# Side-chain swaps in a minibinder for an MmcQ/YjbR family protein

The target is an MmcQ/YjbR family DNA-binding protein.

Target sequence: MADWYDVARIAAALPETDEQTPRTWRVRKKRIAWERPLRKADLAALGADAPTGDILGVRVSDEGVKLALVADDPAVYFTTPHFDGYPIVLIRLAAIEPDELEELVTEAWLTQAPATLVEKFLADVQ

Starting binder: NEELEAYERAEPIVEQLLQKYAAEPPSRAGKRKLAFLARYLQHLQRTIERVRREEEEEEEEEEEEQ

Here is the predicted structure of the unmutated complex.
Amino acid sequence: MADWYDVARIAAALPETDEQTPRTWRVRKKRIAWERPLRKADLAALGADAPTGDILGVRVSDEGVKLALVADDPAVYFTTPHFDGYPIVLIRLAAIEPDELEELVTEAWLTQAPATLVEKFLADVQ
Amino acid sequence: NEELEAYERAEPIVEQLLQKYAAEPPSRAGKRKLAFLARYLQHLQRTIERVRREEEEEEEEEEEEQ
């Protein structure tokens, strides 16, 4: 089970990624992961099925990836109408395994980071 | 173009990672990682093609203006 310390630890390992606003992580200026509590409209849309607990928003490659994640593991991944058409998935933080969280946050970073950072990061992984 | 060159250097690295993980025994985590890398490679290839095309169009416009 993951928590906010896991998110911070994972993000701290990614080049040029910072938390200038609490629980909001950006590579340079592009947001990749952030605390996203449900808002009034979200609660109205989800009704009795609205998740409780800590919620992390994470950037994904495209909306198809979001829908696949939600379909594959709805206990962990969900969305709301607010995010329809956006490449962002919501995560029940307490339900995701830390290794899987690391994969998702690293993937978000790869999609948002400048090409020169990505090339250097990938070269170092080899 | 520094951005284009970085993408061009990243492409073979992603291809090597795909081959590495494809050679490992099948697992759920491995399948997800392969799916991400395949989508990311496609993104790189499309981006490289787009940036090259834009450079060619800029060169053509400059030649026409001269």
């Amino acid at each position: 089970m993951a928590d906010w310390y896991d998110v911070a630890r994972i993000a701290a390992a990614l080049p040029e990624t910072d938390e200038q606003t609490p629980r909001t992580w950006r590579v340079r200026k592009k947001r990749i992961a952030w605390e996203r509590p449900l808002r009034k409209a979200d609660l109205a849309a989800l009704g009795a099925d609205a998740p409780t607990g800590d919620i992390l928003g994470v950037r994904v490659s495209d909306e198809g990836v979001k829908l696949a994640l939600v379909a594959d593991d709805p206990a962990v991944y969900f969305t709301t109408p607010h995010f329809d058409g956006y490449p962002i998935v919501l995560i029940r933080l307490a339900a995701i395994e830390p290794d899987e969280l690391e994969e998702l946050v690293t993937e978000a970073w790869l999609t948002q980071a400048p090409a020169t950072l990505v090339e250097k990061f990938l070269a170092d992984v080899q | 173009n520094e951005e284009l060159e970085a993408y061009e250097r990243a492409e073979p690295i992603v291809e090597q990672l795909l081959q590495k993980y494809a050679a490992e025994p099948p697992s759920r985590a491995g399948k997800r990682k392969l799916a991400f890398l395949a989508r990311y490679l496609q993104h790189l290839q499309r981006t490289i093609e787009r940036v090259r095309r834009e450079e060619e169009e800029e060169e053509e416009e400059e030649e026409e203006e001269q």

All structures and outcomes here come from computer predictions of the interface, and none has been confirmed by experiment.

## Step 1

Binder A6 rests against target A115 and T116, and binder R32 forms a salt bridge with target E103. What follows from swapping A to I at position 6 and R to K at position 32?

Computed binding drops sharply, and the starting design remains the running best. The binder can no longer be placed reliably, so its new contacts are unknown. Branched isoleucine may fit this helical site poorly, or lysine may substitute badly for arginine, but the effects cannot be separated.

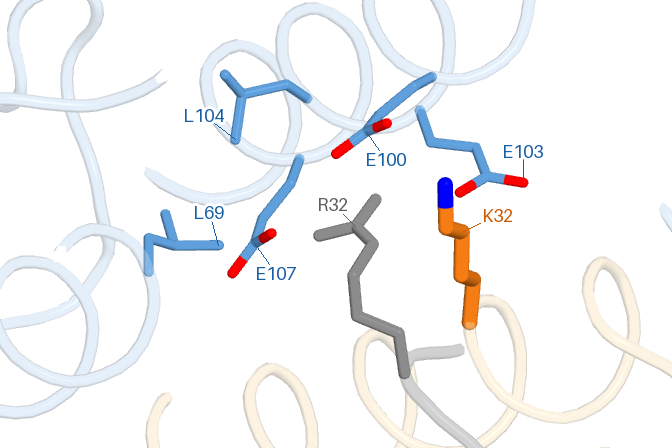
R to K at position 32, with the old side chain gray, the new one orange, and target residues including E100 and E103 blue. Here and below, any dashes link polar atoms that lie close in one sampled model; the description keeps to bonds found in a majority of the models.

## Step 2

Binder Y7 lies against target A115, while binder R32 pairs with target E103. How does the design fare with Y to K at position 7 and R to H at position 32?

The pair is predicted to be harmless but brings no gain and is not kept. K7 still meets target A115, and H32 trades the salt bridge for contact with target L69. Neither original side chain seems indispensable, though the swaps could offset each other.

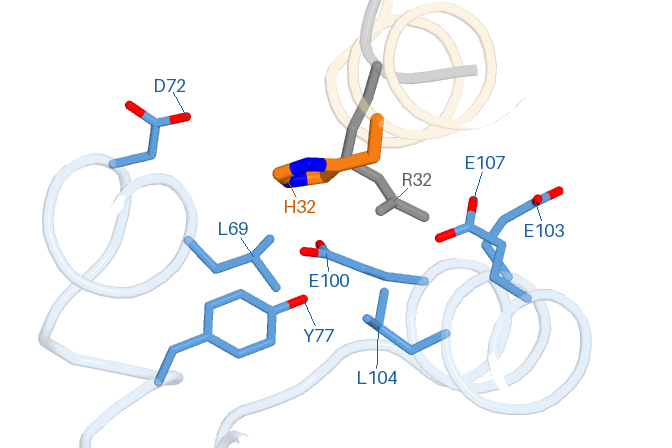
R to H at position 32, near target L69 and E103.

## Step 3

Binder A29 only grazes target E103. Does A to N at position 29 make a difference?

The prediction stays level, and alanine remains. N29 is just as loosely associated with target E103, so the added amide probably finds no useful partner.

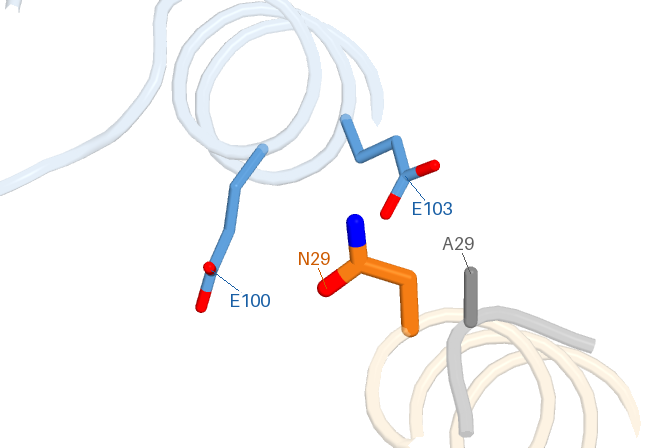
A to N at position 29, with target E100 and E103.

## Step 4

The methyl group of binder A6 sits against target A115 and T116. What does A to D at position 6 do?

It is predicted to weaken binding and is dropped. D6 keeps the same neighbors, but binder E2 leaves target T116, and binder R9 loses its salt bridge to target E119. A likely cause is the new negative charge so close to that glutamate.

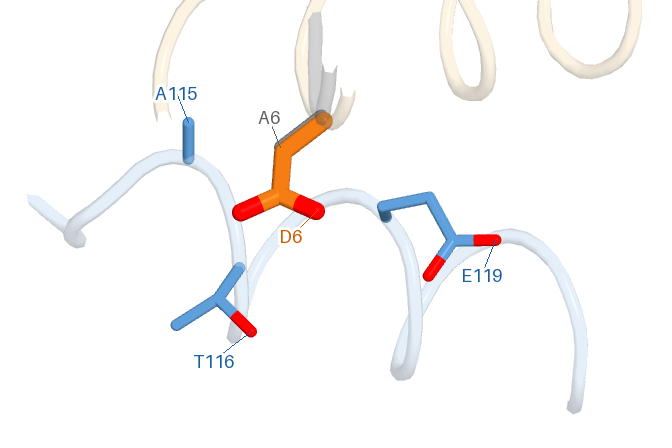
A to D at position 6, beside target A115, T116 and E119.

## Step 5

Binder L17 brushes target L122 and V125. What happens on trimming it, with L to A at position 17?

The modelled interface deteriorates, so leucine stays. A17 has only a faint contact with target Q126. Even loose cover of the target's hydrophobic side chains may be useful, or leucine may support the binder's own fold.

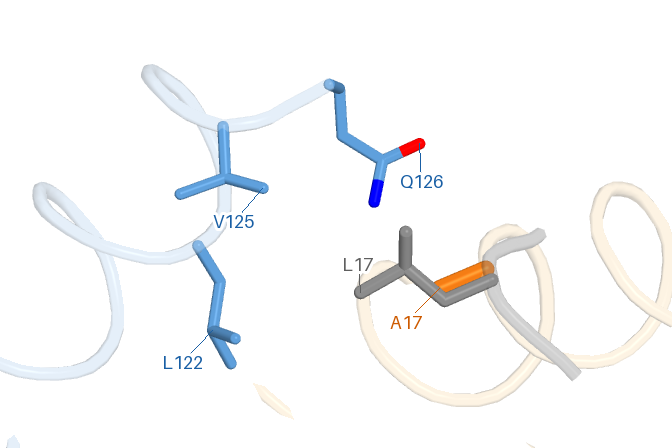
L to A at position 17, with target L122, V125 and Q126.

## Step 6

Binder R39 leans on target V65. How does R to M at position 39, which removes a charge, play out?

Computed binding is essentially unchanged, and the running best keeps arginine. M39 lies against target S61 instead, while binder R28 gains a salt bridge to target D72. The gains and losses may roughly balance.

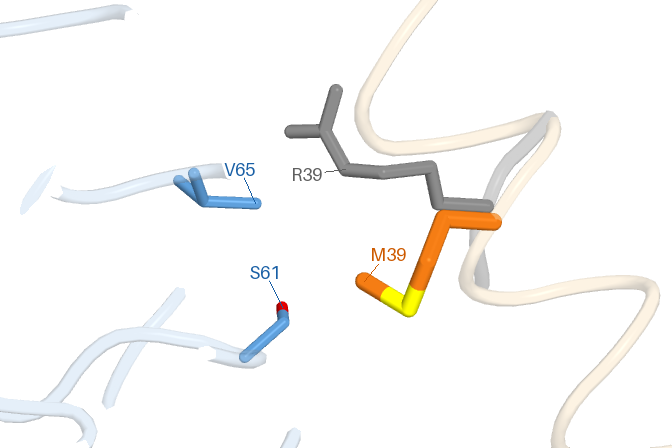
R to M at position 39, near target S61 and V65.

## Step 7

Binder A6 contacts target A115 and T116, and binder Q16 hydrogen-bonds to target Q126. What comes of A to H at position 6 with Q to N at position 16?

The pair comes out ahead in the prediction, and both swaps enter the running best. H6 retains alanine's contacts and adds a hydrogen bond to target E119. N16 scarcely reaches target Q126, and binder E2 and A10 ease away from target T116 and E119, respectively. Histidine's new bond is a plausible source of the gain, although neither swap is tested alone.

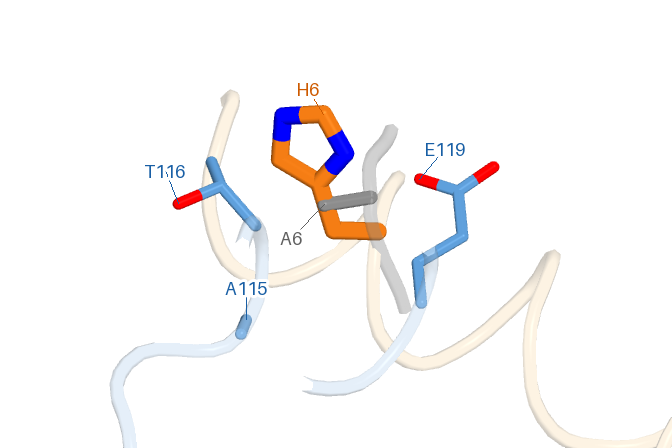
A to H at position 6, beside target A115, T116 and E119.

## Step 8

Binder I13 nestles against target L122, A123 and Q126, and binder Y40 against target L110. What is the effect of I to V at position 13 plus Y to F at position 40?

The combination is predicted to be harmful and is discarded. V13 no longer reaches target A123, while F40 keeps target L110 and adds V118. Valine may be too short for its site, but this step alone cannot assign the loss.

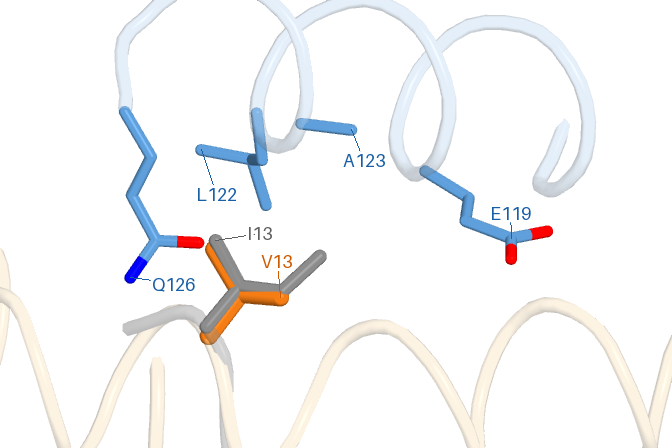
I to V at position 13, facing target L122, A123 and Q126.

## Step 9

Binder K20 has no consistent contact with the target. Does K to Q at position 20 matter?

The swap is neutral in the prediction, and lysine is retained. Q20 finds no lasting partner either, which probably explains why so little changes.

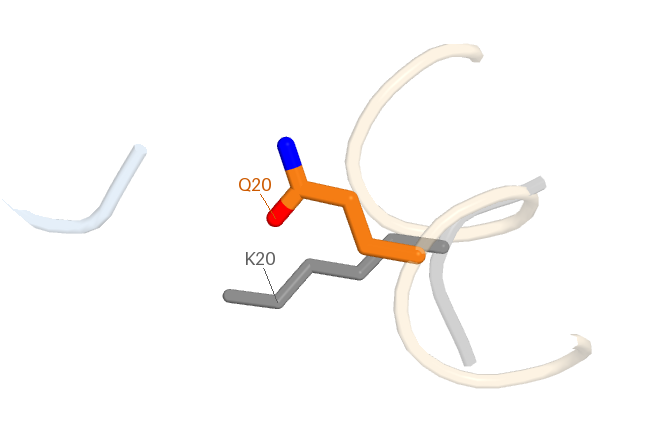
K to Q at position 20, with no target residue near enough to draw.

## Step 10

Binder I13 still sits among target L122, A123 and Q126. What about changing its shape but not its size, with I to L at position 13?

This is predicted to strengthen binding and becomes the running best. L13 keeps those neighbors and gains a backbone hydrogen bond with target Q126. Binder L17 settles onto target V125 and binder R28 pairs with target D72, though binder R32 leaves target E100. Leucine branches farther from the backbone and suits helices better, which may let this helix seat more snugly.

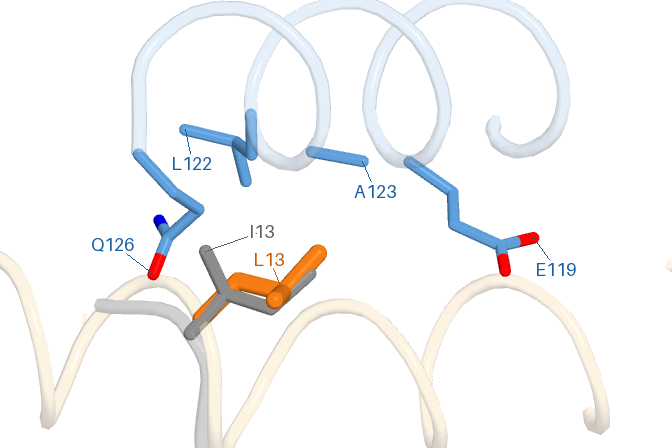
I to L at position 13, facing target L122, A123 and Q126.

## Step 11

Binder K20 now skims target V125 and Q126. Where does a charge reversal, K to E at position 20, lead?

Computed binding goes down, and the swap is set aside. E20 makes no persistent target contact, and binder R28 loses target D72, while binder R32 regains target E100. The target's acidic surface and nearby chain end may repel a carboxylate.

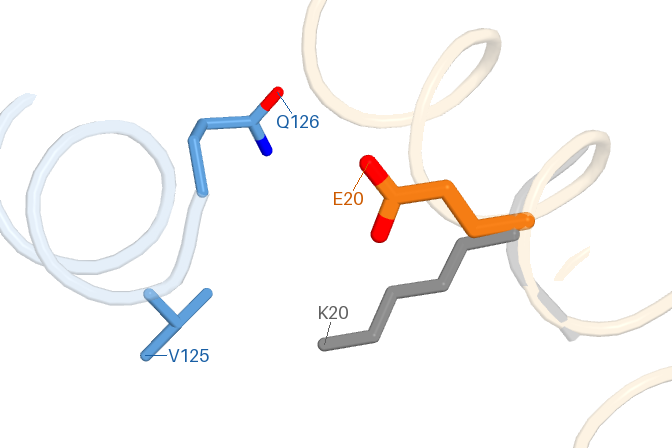
K to E at position 20, near target V125 and Q126.

## Step 12

Binder Y40 rests on target L110 and hydrogen-bonds to its backbone. What does Y to F at position 40 do by itself?

It is predicted to be harmless, with no advantage, so tyrosine stays. F40 gives up the hydrogen bond but touches target L110 and V118, and binder R32 returns to target E100. The hydroxyl appears dispensable. This points to valine as the trouble in step 8, although the comparison uses a different running best.

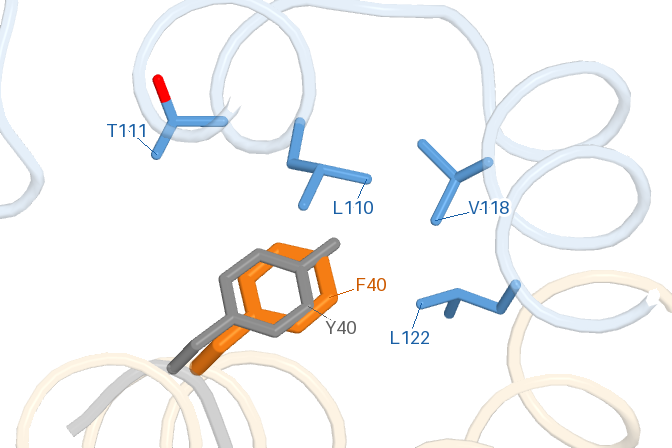
Y to F at position 40, with target L110, T111 and V118.

## Step 13

The ring of binder F36 lies across target E107 and L110. How does the interface respond to F to M at position 36?

The modelled interface improves, and methionine joins the running best. M36 keeps only target E107, but contacts form elsewhere: binder V14 with target L122, binder R32 with target E100, and binder R39 with target E107. Binder R28 loses its bridge to target D72, and binder Y40 its bond to the target backbone. A flexible side chain may let the helices settle better than a rigid ring allows.

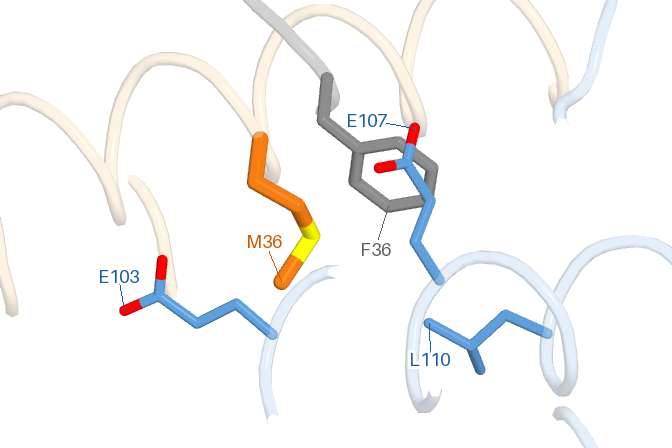
F to M at position 36, beside target E103, E107 and L110.

## Step 14

Binder Y40 now contacts target L110 and T111. What results from removing the ring, with Y to L at position 40?

Computed binding holds steady, and the swap is not adopted. L40 keeps only target L110. Binder A10 meets target E119 and binder K33 bridges to target E103, while binder K20 loses its bond to target Q126, and binder R32 and R39 pack less closely against target E103 and E107. Hydrophobic contact with target L110 seems to matter more than aromaticity.

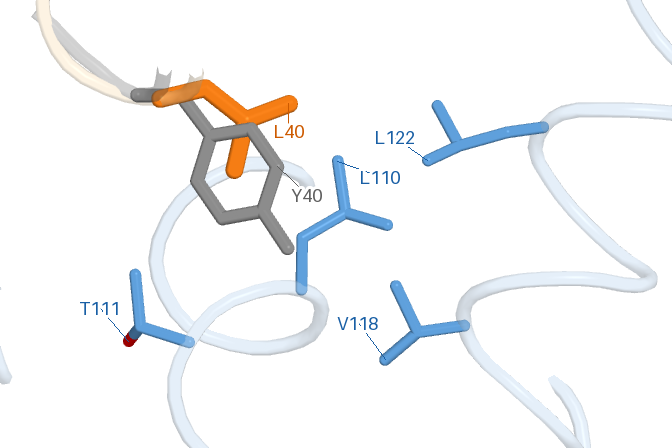
Y to L at position 40, with target L110, T111 and V118.

## Step 15

Binder L17 presses on target V125, and binder K33 on target E103. What happens with L to Y at position 17 and K to R at position 33?

The design comes out far behind in the prediction, and neither swap is kept. Y17 contacts target L122 and V125 and hydrogen-bonds to their backbones, while R33 forms a salt bridge with target E103. Binder K20 loses its bond to the backbone of target Q126, and binder R32 its packing against target E103. The larger residues may displace useful neighbors, but the contacts do not readily explain so large a loss.

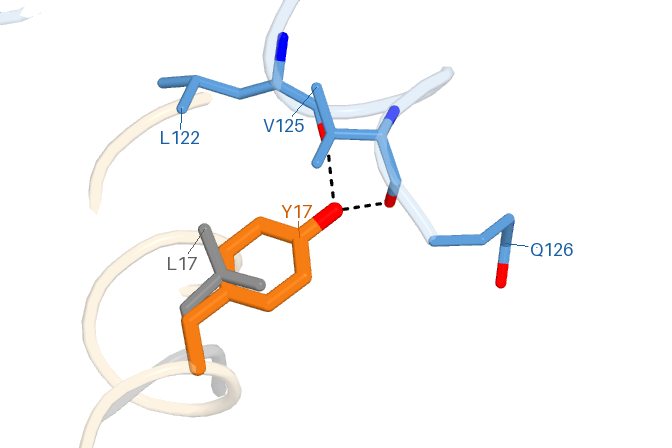
L to Y at position 17, near target L122, V125 and Q126.

## Step 16

Binder R9 lies along target E119 and forms a salt bridge with it, while binder A10 lightly touches target V118, E119 and L122. How do R to K at position 9 and A to Y at position 10 fare together?

They are predicted to weaken binding greatly, leaving the running best unchanged. No dependable arrangement of the complex emerges. Tyrosine may be too bulky for alanine's space, or lysine may hold target E119 less well, and either could be responsible.

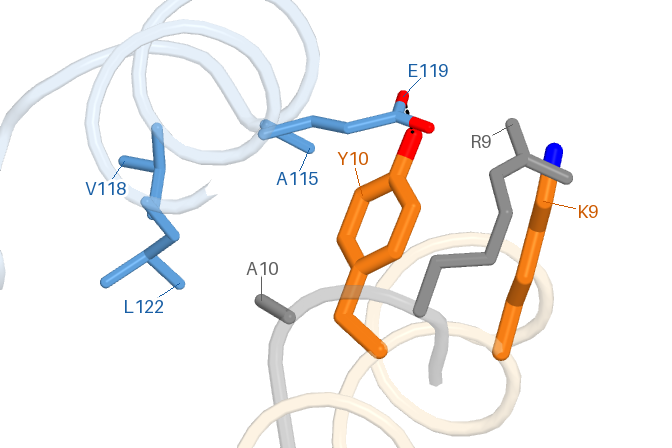
R to K at position 9 and A to Y at position 10, with target A115, V118, E119 and L122.

## What this target wants from a binder

The best design overall comes from step 13 and is far ahead of the start in the prediction. It carries H6, L13, N16 and M36.

Final binder: NEELEHYERAEPLVENLLQKYAAEPPSRAGKRKLAMLARYLQHLQRTIERVRREEEEEEEEEEEEQ

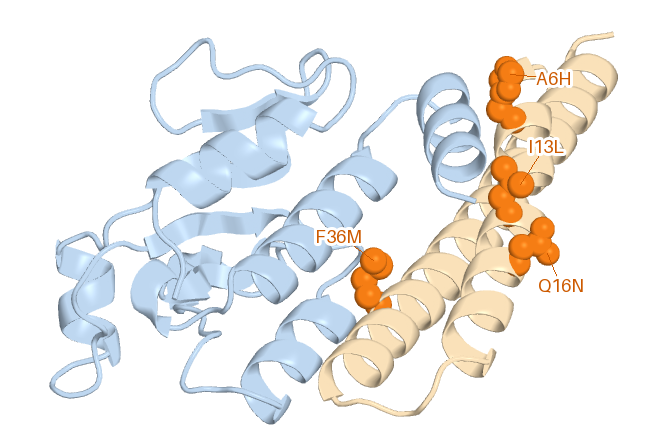
The final complex, with the target pale blue, the binder pale orange, and side chains that differ from the start as orange spheres.

On the binder's first helix, the predictions favor hydrogen-bonding or positive partners for target E119, supplied by H6 and R9. They also favor hydrophobic cover from target L122 to Q126, supplied by L13, V14 and L17, with leucine preferred over isoleucine at position 13.

On the second helix, they favor flexible methionine over phenylalanine at position 36, and accept tyrosine, phenylalanine or leucine at position 40 against target L110. Binder R32, R39 and R46 form modelled salt bridges with target E103, E107 and D62, although R32 and R39 appear replaceable in the starting design and R46 is untested.

The predictions argue against acidic residues at binder positions 6 and 20, alanine at 17, and probably valine at 13. Isoleucine at 6 and tyrosine at 10 or 17 also call for caution, though each accompanies a large predicted loss only as part of a pair.